The site on this acyl carrier protein from Myxococcaceae posed a problem of mixed chemistry: greasy side chains lay among carboxylates, on a surface made of helices and loops. A nanobody had to cover the nonpolar parts while leaving nearby charges a partner or access to water.

Target: MISLLASTEGRTSSAYSAEAAQHVGQRSINSVPHVCDIVKLVVKDHSGADFESITPEARLIEDLGMDYLDHIEFIMDLEDTFFIEIPDEEAEKIITVGDACDYVIESLPD

Starting nanobody: QVQLVESGGGLVQPGRSLRLSCAASGYTISNRIIAWYRQAPGKQRELVASINIRGKPLYADSVKGRFTISRDNGKNTVYLQMNSLKPEDTAVYYCNVVGTDYWGQGTQVTVSS

Numbering runs sequentially along each chain, not by an antibody scheme. All structures and verdicts here came from computation, and no affinity was measured. Each mutant was made from, and compared with, the best nanobody so far, called the baseline.

## Mutant 1: N96I, Y102I

In CDR3, N96 had grazed target H34, and Y102 had grazed target R27. The pair of mutations was predicted to stabilize the complex and entered the baseline. I96 packed against H34, while I102 made no lasting contact. A nonpolar surface against the histidine ring may have helped, though neither mutation was tested alone.

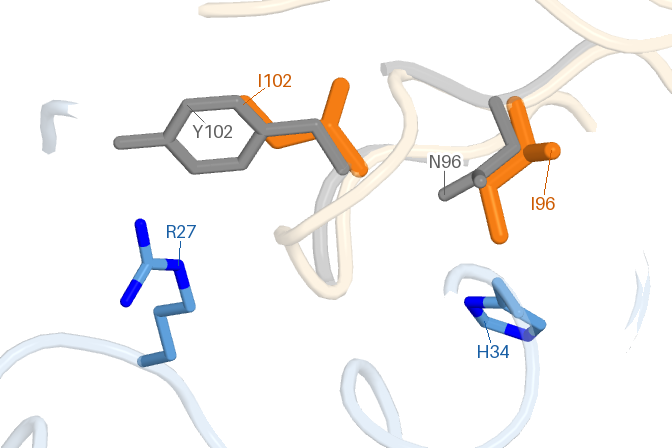
N96I and Y102I with target R27 and H34, old side chains in gray, new ones in orange and target residues in blue. Each close-up shows one of several predicted models, with close polar atoms joined by dashes; the text goes by what most predictions agree on, which may be fewer bonds.

## Mutant 2: K56N, V98F

K56 in CDR2 had formed salt bridges with target D77 and D80, and V98 in CDR3 had rested on target V35 and I38. A large destabilization was predicted, so the baseline stood. N56 lost both bridges. F98 additionally reached target H34, F82 and L108, but the pose shifted and nanobody W103 left H34. Lost charge pairing, the bulky ring or both could have been responsible.

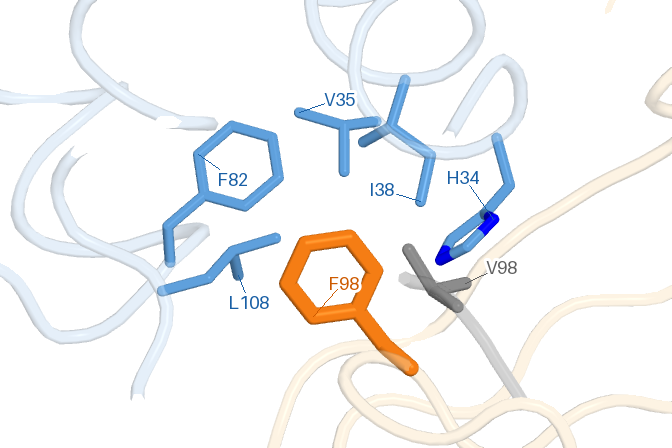
V98F with target H34, V35, I38, F82 and L108.

## Mutant 3: R32F, G99N

R32 in CDR1 had only brushed target D110, as G99 in CDR3 had brushed target R27, S31 and V35. This mutant was predicted to stabilize the complex and became the baseline.

In a shifted pose, F32 lay against target P109 and D110. N99 packed on target R27, V35 and L108, hydrogen-bonded to the backbones of I105, L108 and P109, and bonded through its own backbone to H34. Nanobody I33 and T100 gained contacts, although W103 lost H34. Together the mutations apparently engaged the target's C-terminal end, where an amide could satisfy exposed backbone groups.

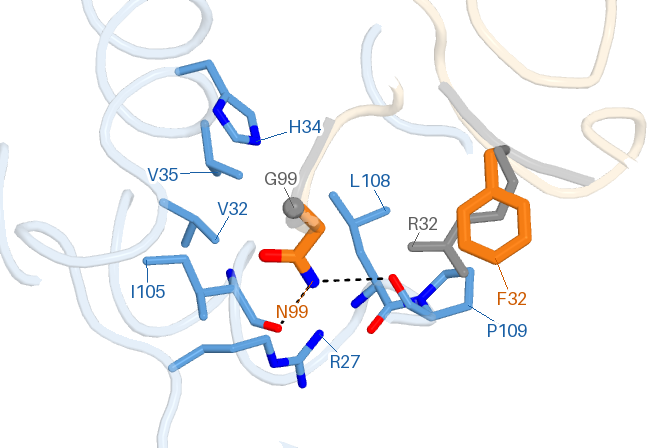
G99N and R32F with target R27, H34, V35, I105, L108 and P109, the old binder laid onto the new pose.

## Mutant 4: F32A, S50I

F32 had covered target P109 and D110, and S50 in CDR2 had touched target I38. Predicted stability was essentially unchanged, and neither mutation was kept. A32 lost its contacts, I50 stayed on I38, and the pose moved. Either the ring was dispensable or other changes offset its loss.

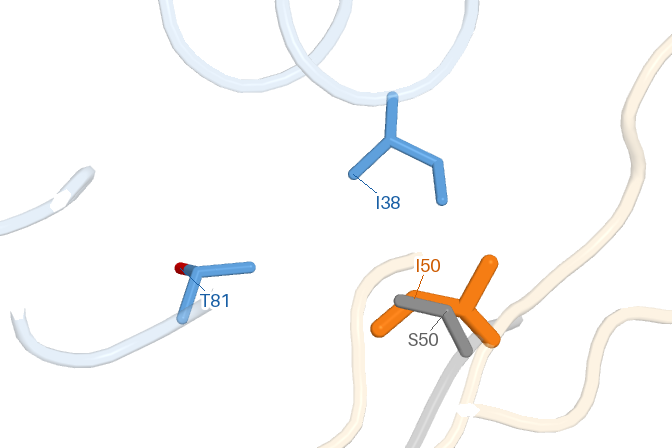
S50I with target I38 and T81.

## Mutant 5: N52D, I96L

N52 in CDR2 had hydrogen-bonded to the backbones of target D80 and T81, while I96 had packed on target H34. The mutations were predicted to destabilize the complex and were dropped. L96 retained H34, but D52 only packed on T81, and the shifted pose drew nanobody F32 off the target's tail. Aspartate cannot donate hydrogen bonds as an amide does and brings negative charge toward D80, making it the likelier cause.

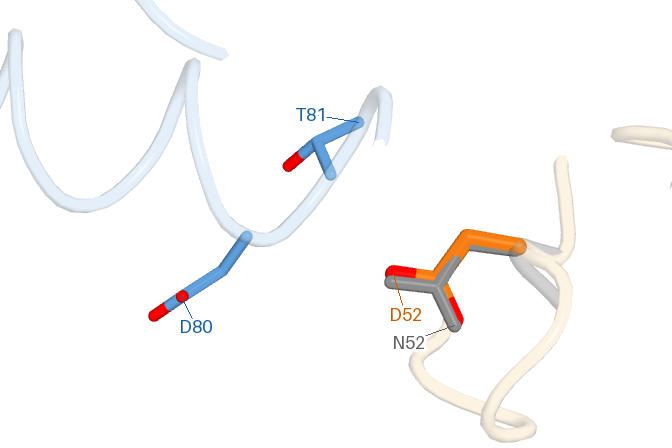
N52D with target D80 and T81, the old binder laid onto the new pose.

## Mutant 6: F32K, I102S

F32 had lain on target P109 and D110, whereas I102 had no stable partner. The prediction was a less stable complex, leaving the baseline in place. Neither new residue held a contact, so lysine found no salt bridge with D110. The pose shifted, and nanobody I33, N99 and T100 each lost a contact. Since alanine at 32 had been tolerated alongside S50I, loss of the ring may not have been the whole explanation.

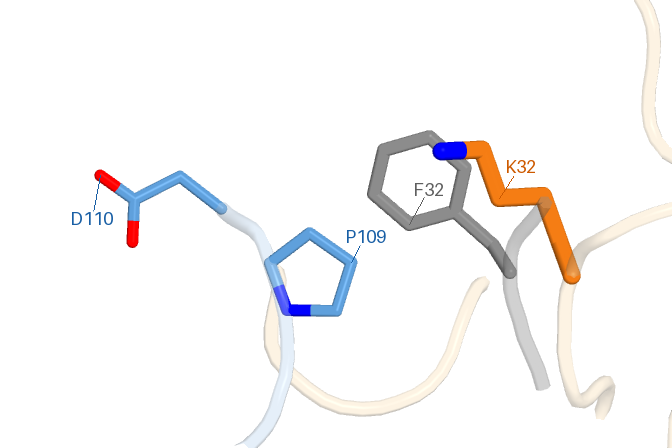
F32K with target P109 and D110.

## Mutant 7: K56R

K56 had paired with target D77 and D80. Arginine left predicted stability about where it was and was not adopted. R56 bridged only to D80, suggesting that a positive charge here mattered more than its exact pairing.

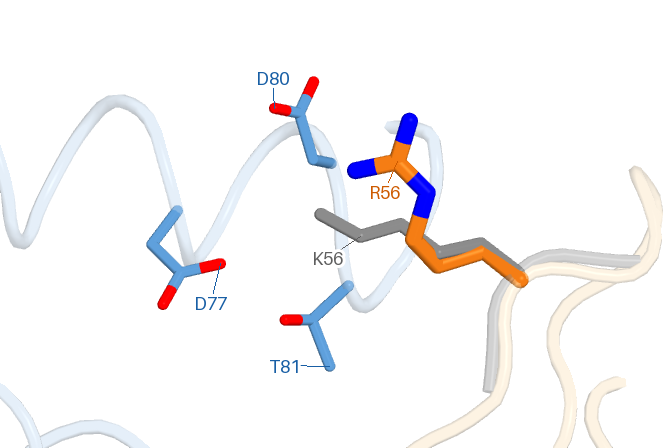
K56R with target D77, D80 and T81.

## Mutant 8: F32Y, D101T

F32 had packed on target P109 and D110, and D101 in CDR3 had lacked a steady contact. The complex was predicted to be about as stable as the baseline, which was retained. Despite a pose shift, Y32 preserved the packing and added a hydrogen bond to the D110 backbone, while T101 skimmed target E9 and S31. The extra bond may merely have replaced one to water.

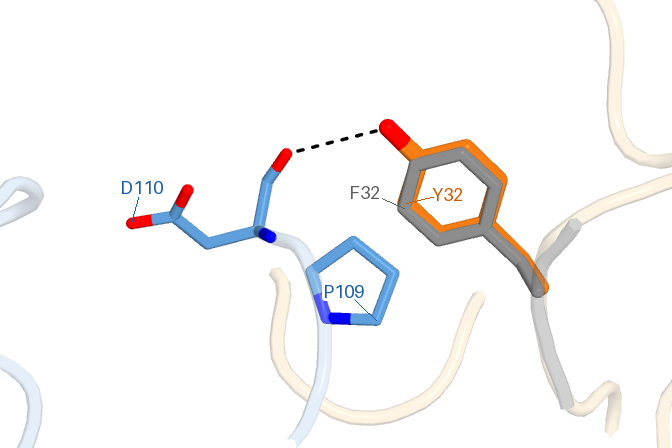
F32Y with target P109 and D110.

## Mutant 9: T100S, I102Y

T100 in CDR3 had packed on target D110 and bonded through its backbone to target H34, while I102 had made no persistent contact. These mutations were predicted to destabilize the complex severely and were discarded. S100 scarcely reached H34, Y102 found no partner, and nanobody F32 and I33 lost the target's tail as the pose moved. Threonine's methyl group may have helped shape CDR3, but an indirect effect of position 102 remained possible.

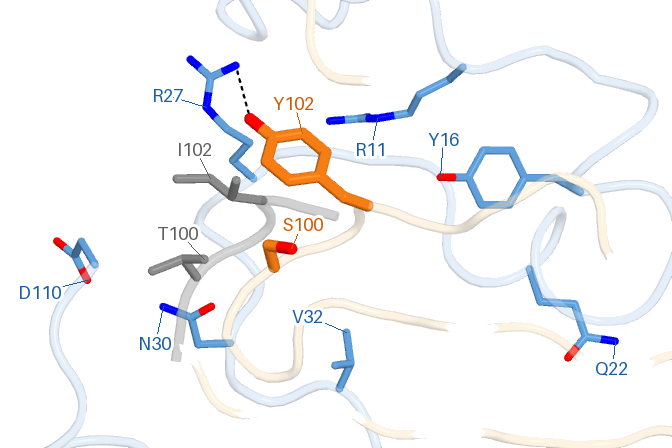
T100S and I102Y with target residues including R27, N30, V32 and D110.

## Mutant 10: Y59A

Y59 in CDR2 had made only glancing contact with target L41. No appreciable change in stability was predicted, and tyrosine stayed. A59 grazed L41 too, so the ring probably contributed little to the interface.

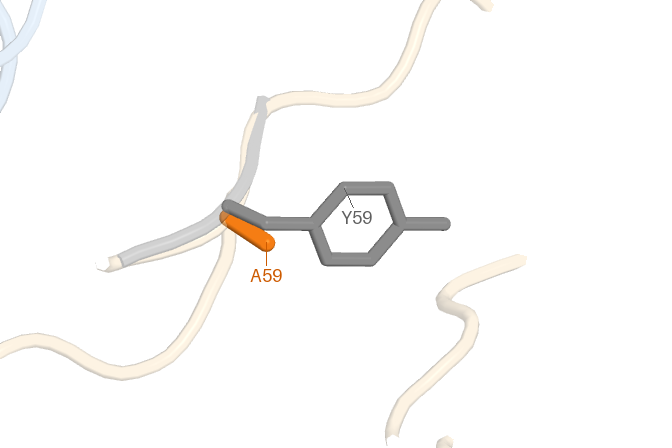
Y59A, with no target residue close enough to be drawn.

## Mutant 11: I33V, N52R

I33 in CDR1 had packed on target F82 and L108, and N52 had bonded to the backbones of target D80 and T81. Predicted to destabilize the complex, this pair was set aside. V33 touched target I38 and F82, and R52 formed a salt bridge with D77 and a hydrogen bond to T81. CDR2 gained backbone bonds in the shifted pose, but nanobody F32 left the tail and S50 left I38. The new polar contacts apparently did not repay the rearrangement.

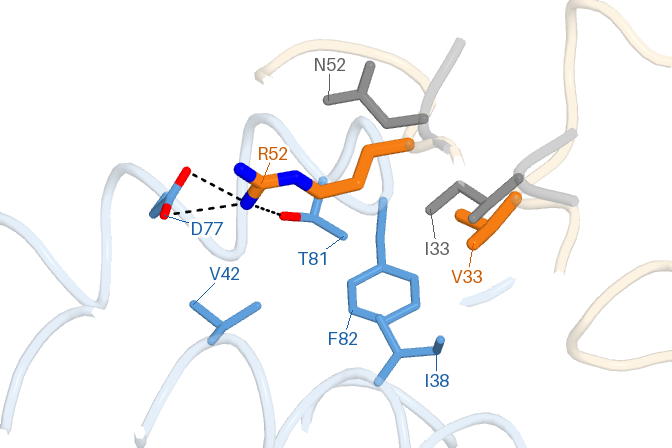
N52R and I33V with target I38, D77, T81 and F82, the old binder laid onto the new pose.

## Mutant 12: Y59H

Y59 had sat at the fringe of target L41. Histidine was predicted to be roughly neutral for stability, and the baseline stood. H59 made the same faint contact, consistent with a peripheral position.

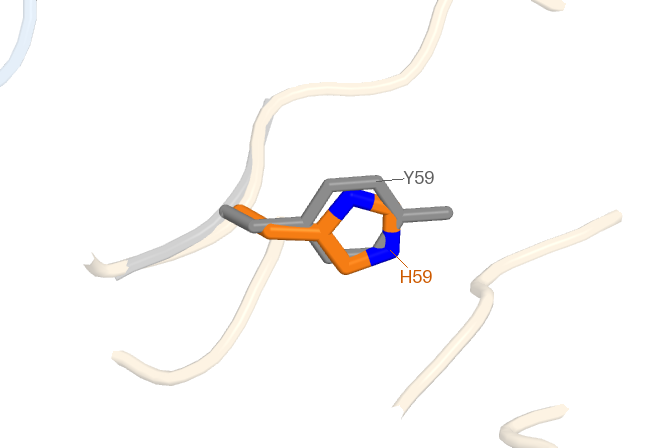
Y59H, with no target residue near enough to be shown.

## Mutant 13: L58D

L58 in CDR2 had packed against target L41. Its replacement was predicted to destabilize the complex sharply and was rejected. D58 hydrogen-bonded to target T81 in a shifted pose but sat near the like charge of target D45. This single mutation probably paid twice, losing nonpolar packing and adding repulsion.

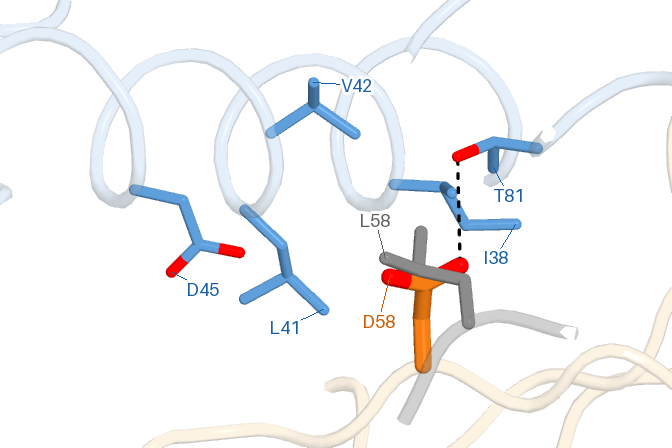
L58D with target I38, L41, V42, D45 and T81.

## Mutant 14: I33Q, S50K

I33 had contacted target F82 and L108, and S50 had contacted target I38. A far less stable complex was predicted, and the baseline was kept. No reliable pose emerged, so new contacts could not be assigned. A lysine charge against nonpolar I38 was one possible cause, but glutamine could not be excluded.

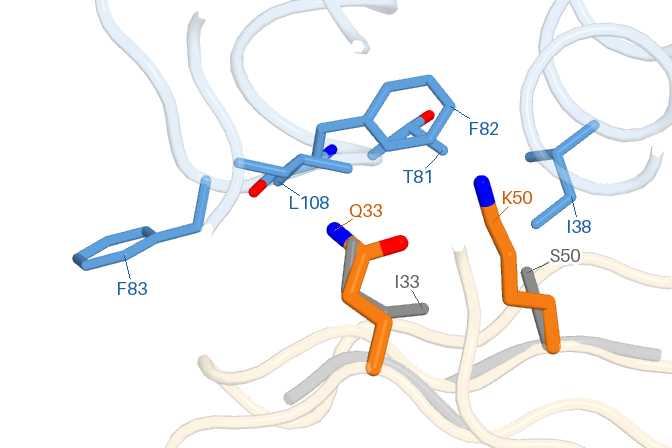
I33Q and S50K with target I38, F82 and L108, the variant laid onto the earlier design's pose.

## Mutant 15: I33N

I33 had rested against target F82 and L108. Asparagine was predicted to stabilize the complex and joined the baseline. N33 still packed on F82 and now hydrogen-bonded to its backbone. Nanobody N52 gained packing on target F82 and F83, although it lost its bond to T81, and T100 lost its bond to H34. A short amide seemed to fit this loop, contacting both side chain and backbone.

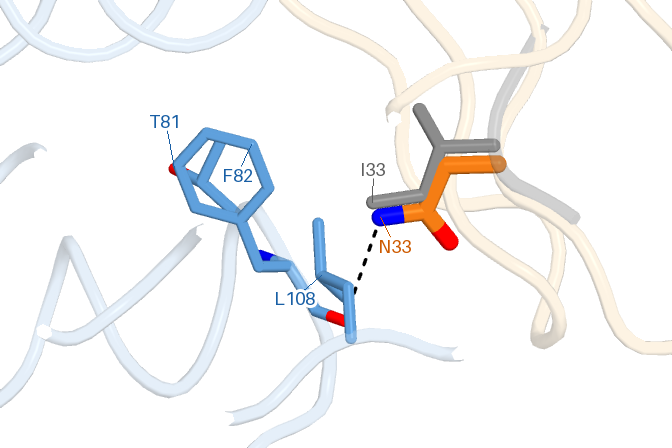
I33N with target T81, F82 and L108.

## Mutant 16: N31V, I53Y

N31 in CDR1 had barely reached target P109, and I53 in CDR2 had packed on target F83. The predicted result was a strong destabilization, so neither mutation was retained. V31 brushed F83, while Y53 kept F83 and added packing and a hydrogen bond with target D80. The pose shifted, costing nanobody F32 its tail contacts and moving the N33 bonding from F82 to D80 and T81. The larger ring may have displaced the loops, though it was not tested alone.

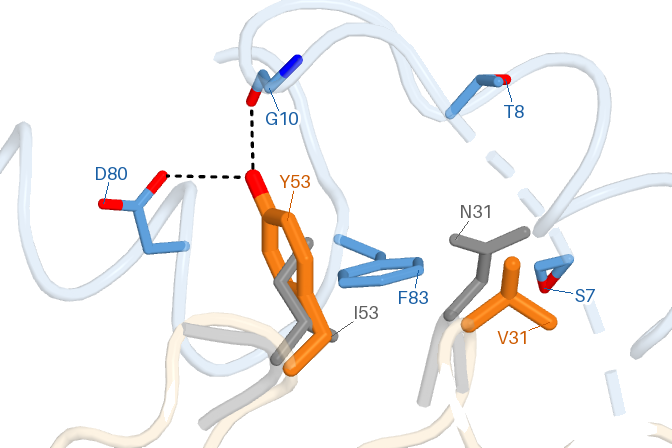
I53Y and N31V with target residues including D80 and F83, the old binder laid onto the new pose.

## Mutant 17: F32Q, V98S

F32 had covered target P109 and D110, and V98 had packed on target H34 and I38. This mutant was predicted to destabilize the complex greatly and was not carried forward. Q32 only skimmed target F83, while S98 touched F82 and bonded through its backbone to H34. In the altered pose, nanobody N33 and N52 lost their bonds to the target backbone. Serine may have covered I38 poorly, but the two effects could not be separated.

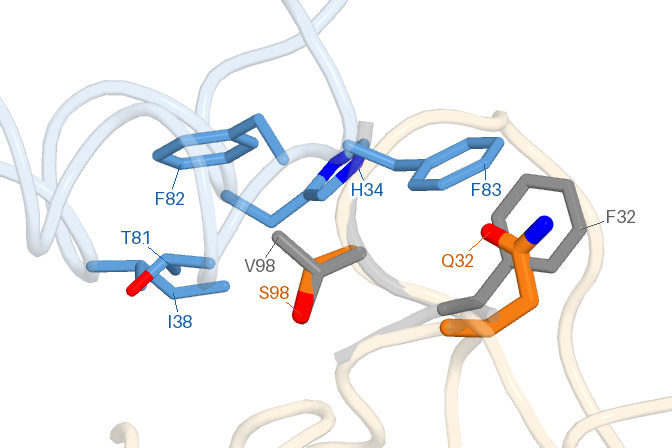
V98S and F32Q with target H34, I38, F82 and F83, the old binder laid onto the new pose.

## The resulting design

The best design was mutant 15, carrying R32F, I33N, N96I, G99N and Y102I. Its complex was predicted to be far more stable than the starting one, with a confidently modelled interface.

Final nanobody: QVQLVESGGGLVQPGRSLRLSCAASGYTISNFNIAWYRQAPGKQRELVASINIRGKPLYADSVKGRFTISRDNGKNTVYLQMNSLKPEDTAVYYCIVVNTDIWGQGTQVTVSS

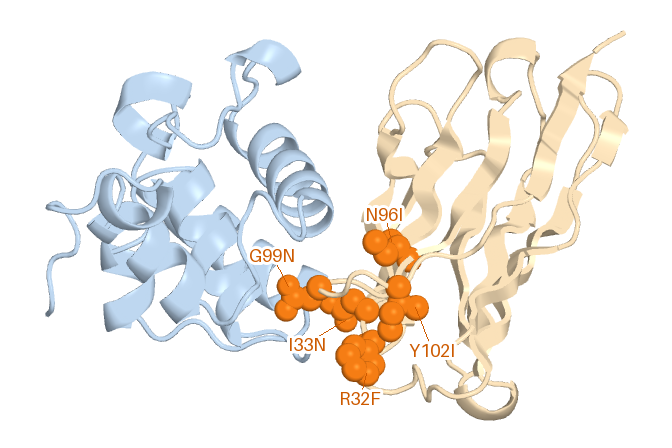
The final complex, with the target pale blue, the binder pale orange and side chains that differ from the start as orange spheres.

The predictions favored nonpolar cover for the target's helical H34, I38 and L41, supplied by nanobody L47, L58, I96 and V98, and for target F83, supplied by I53. They favored short amides at nanobody 33, 52 and 99, bonding to the target backbone at F82, D80 and the C-terminal end, although only N33 was tested alone. Phenylalanine or tyrosine at 32, together with T100, covered the target's tail, but the ring was not always required.

Around the rim, nanobody 56 suited a positive charge facing target D77 and D80. In the unmutated framework, Y37 hydrogen-bonded to target D37, and D61 and K64 paired with target K44 and D45. Nanobody position 59 tolerated both replacements tried.

The clearest thing to avoid was a carboxylate at nanobody 58. With less certainty, because they came in pairs, the predictions also disfavored a charge at 50 or 52, a large ring at 53 or 98, and serine at 98 or 100. Added contacts did not ensure a gain in predicted stability when the pose shifted and established ones were lost.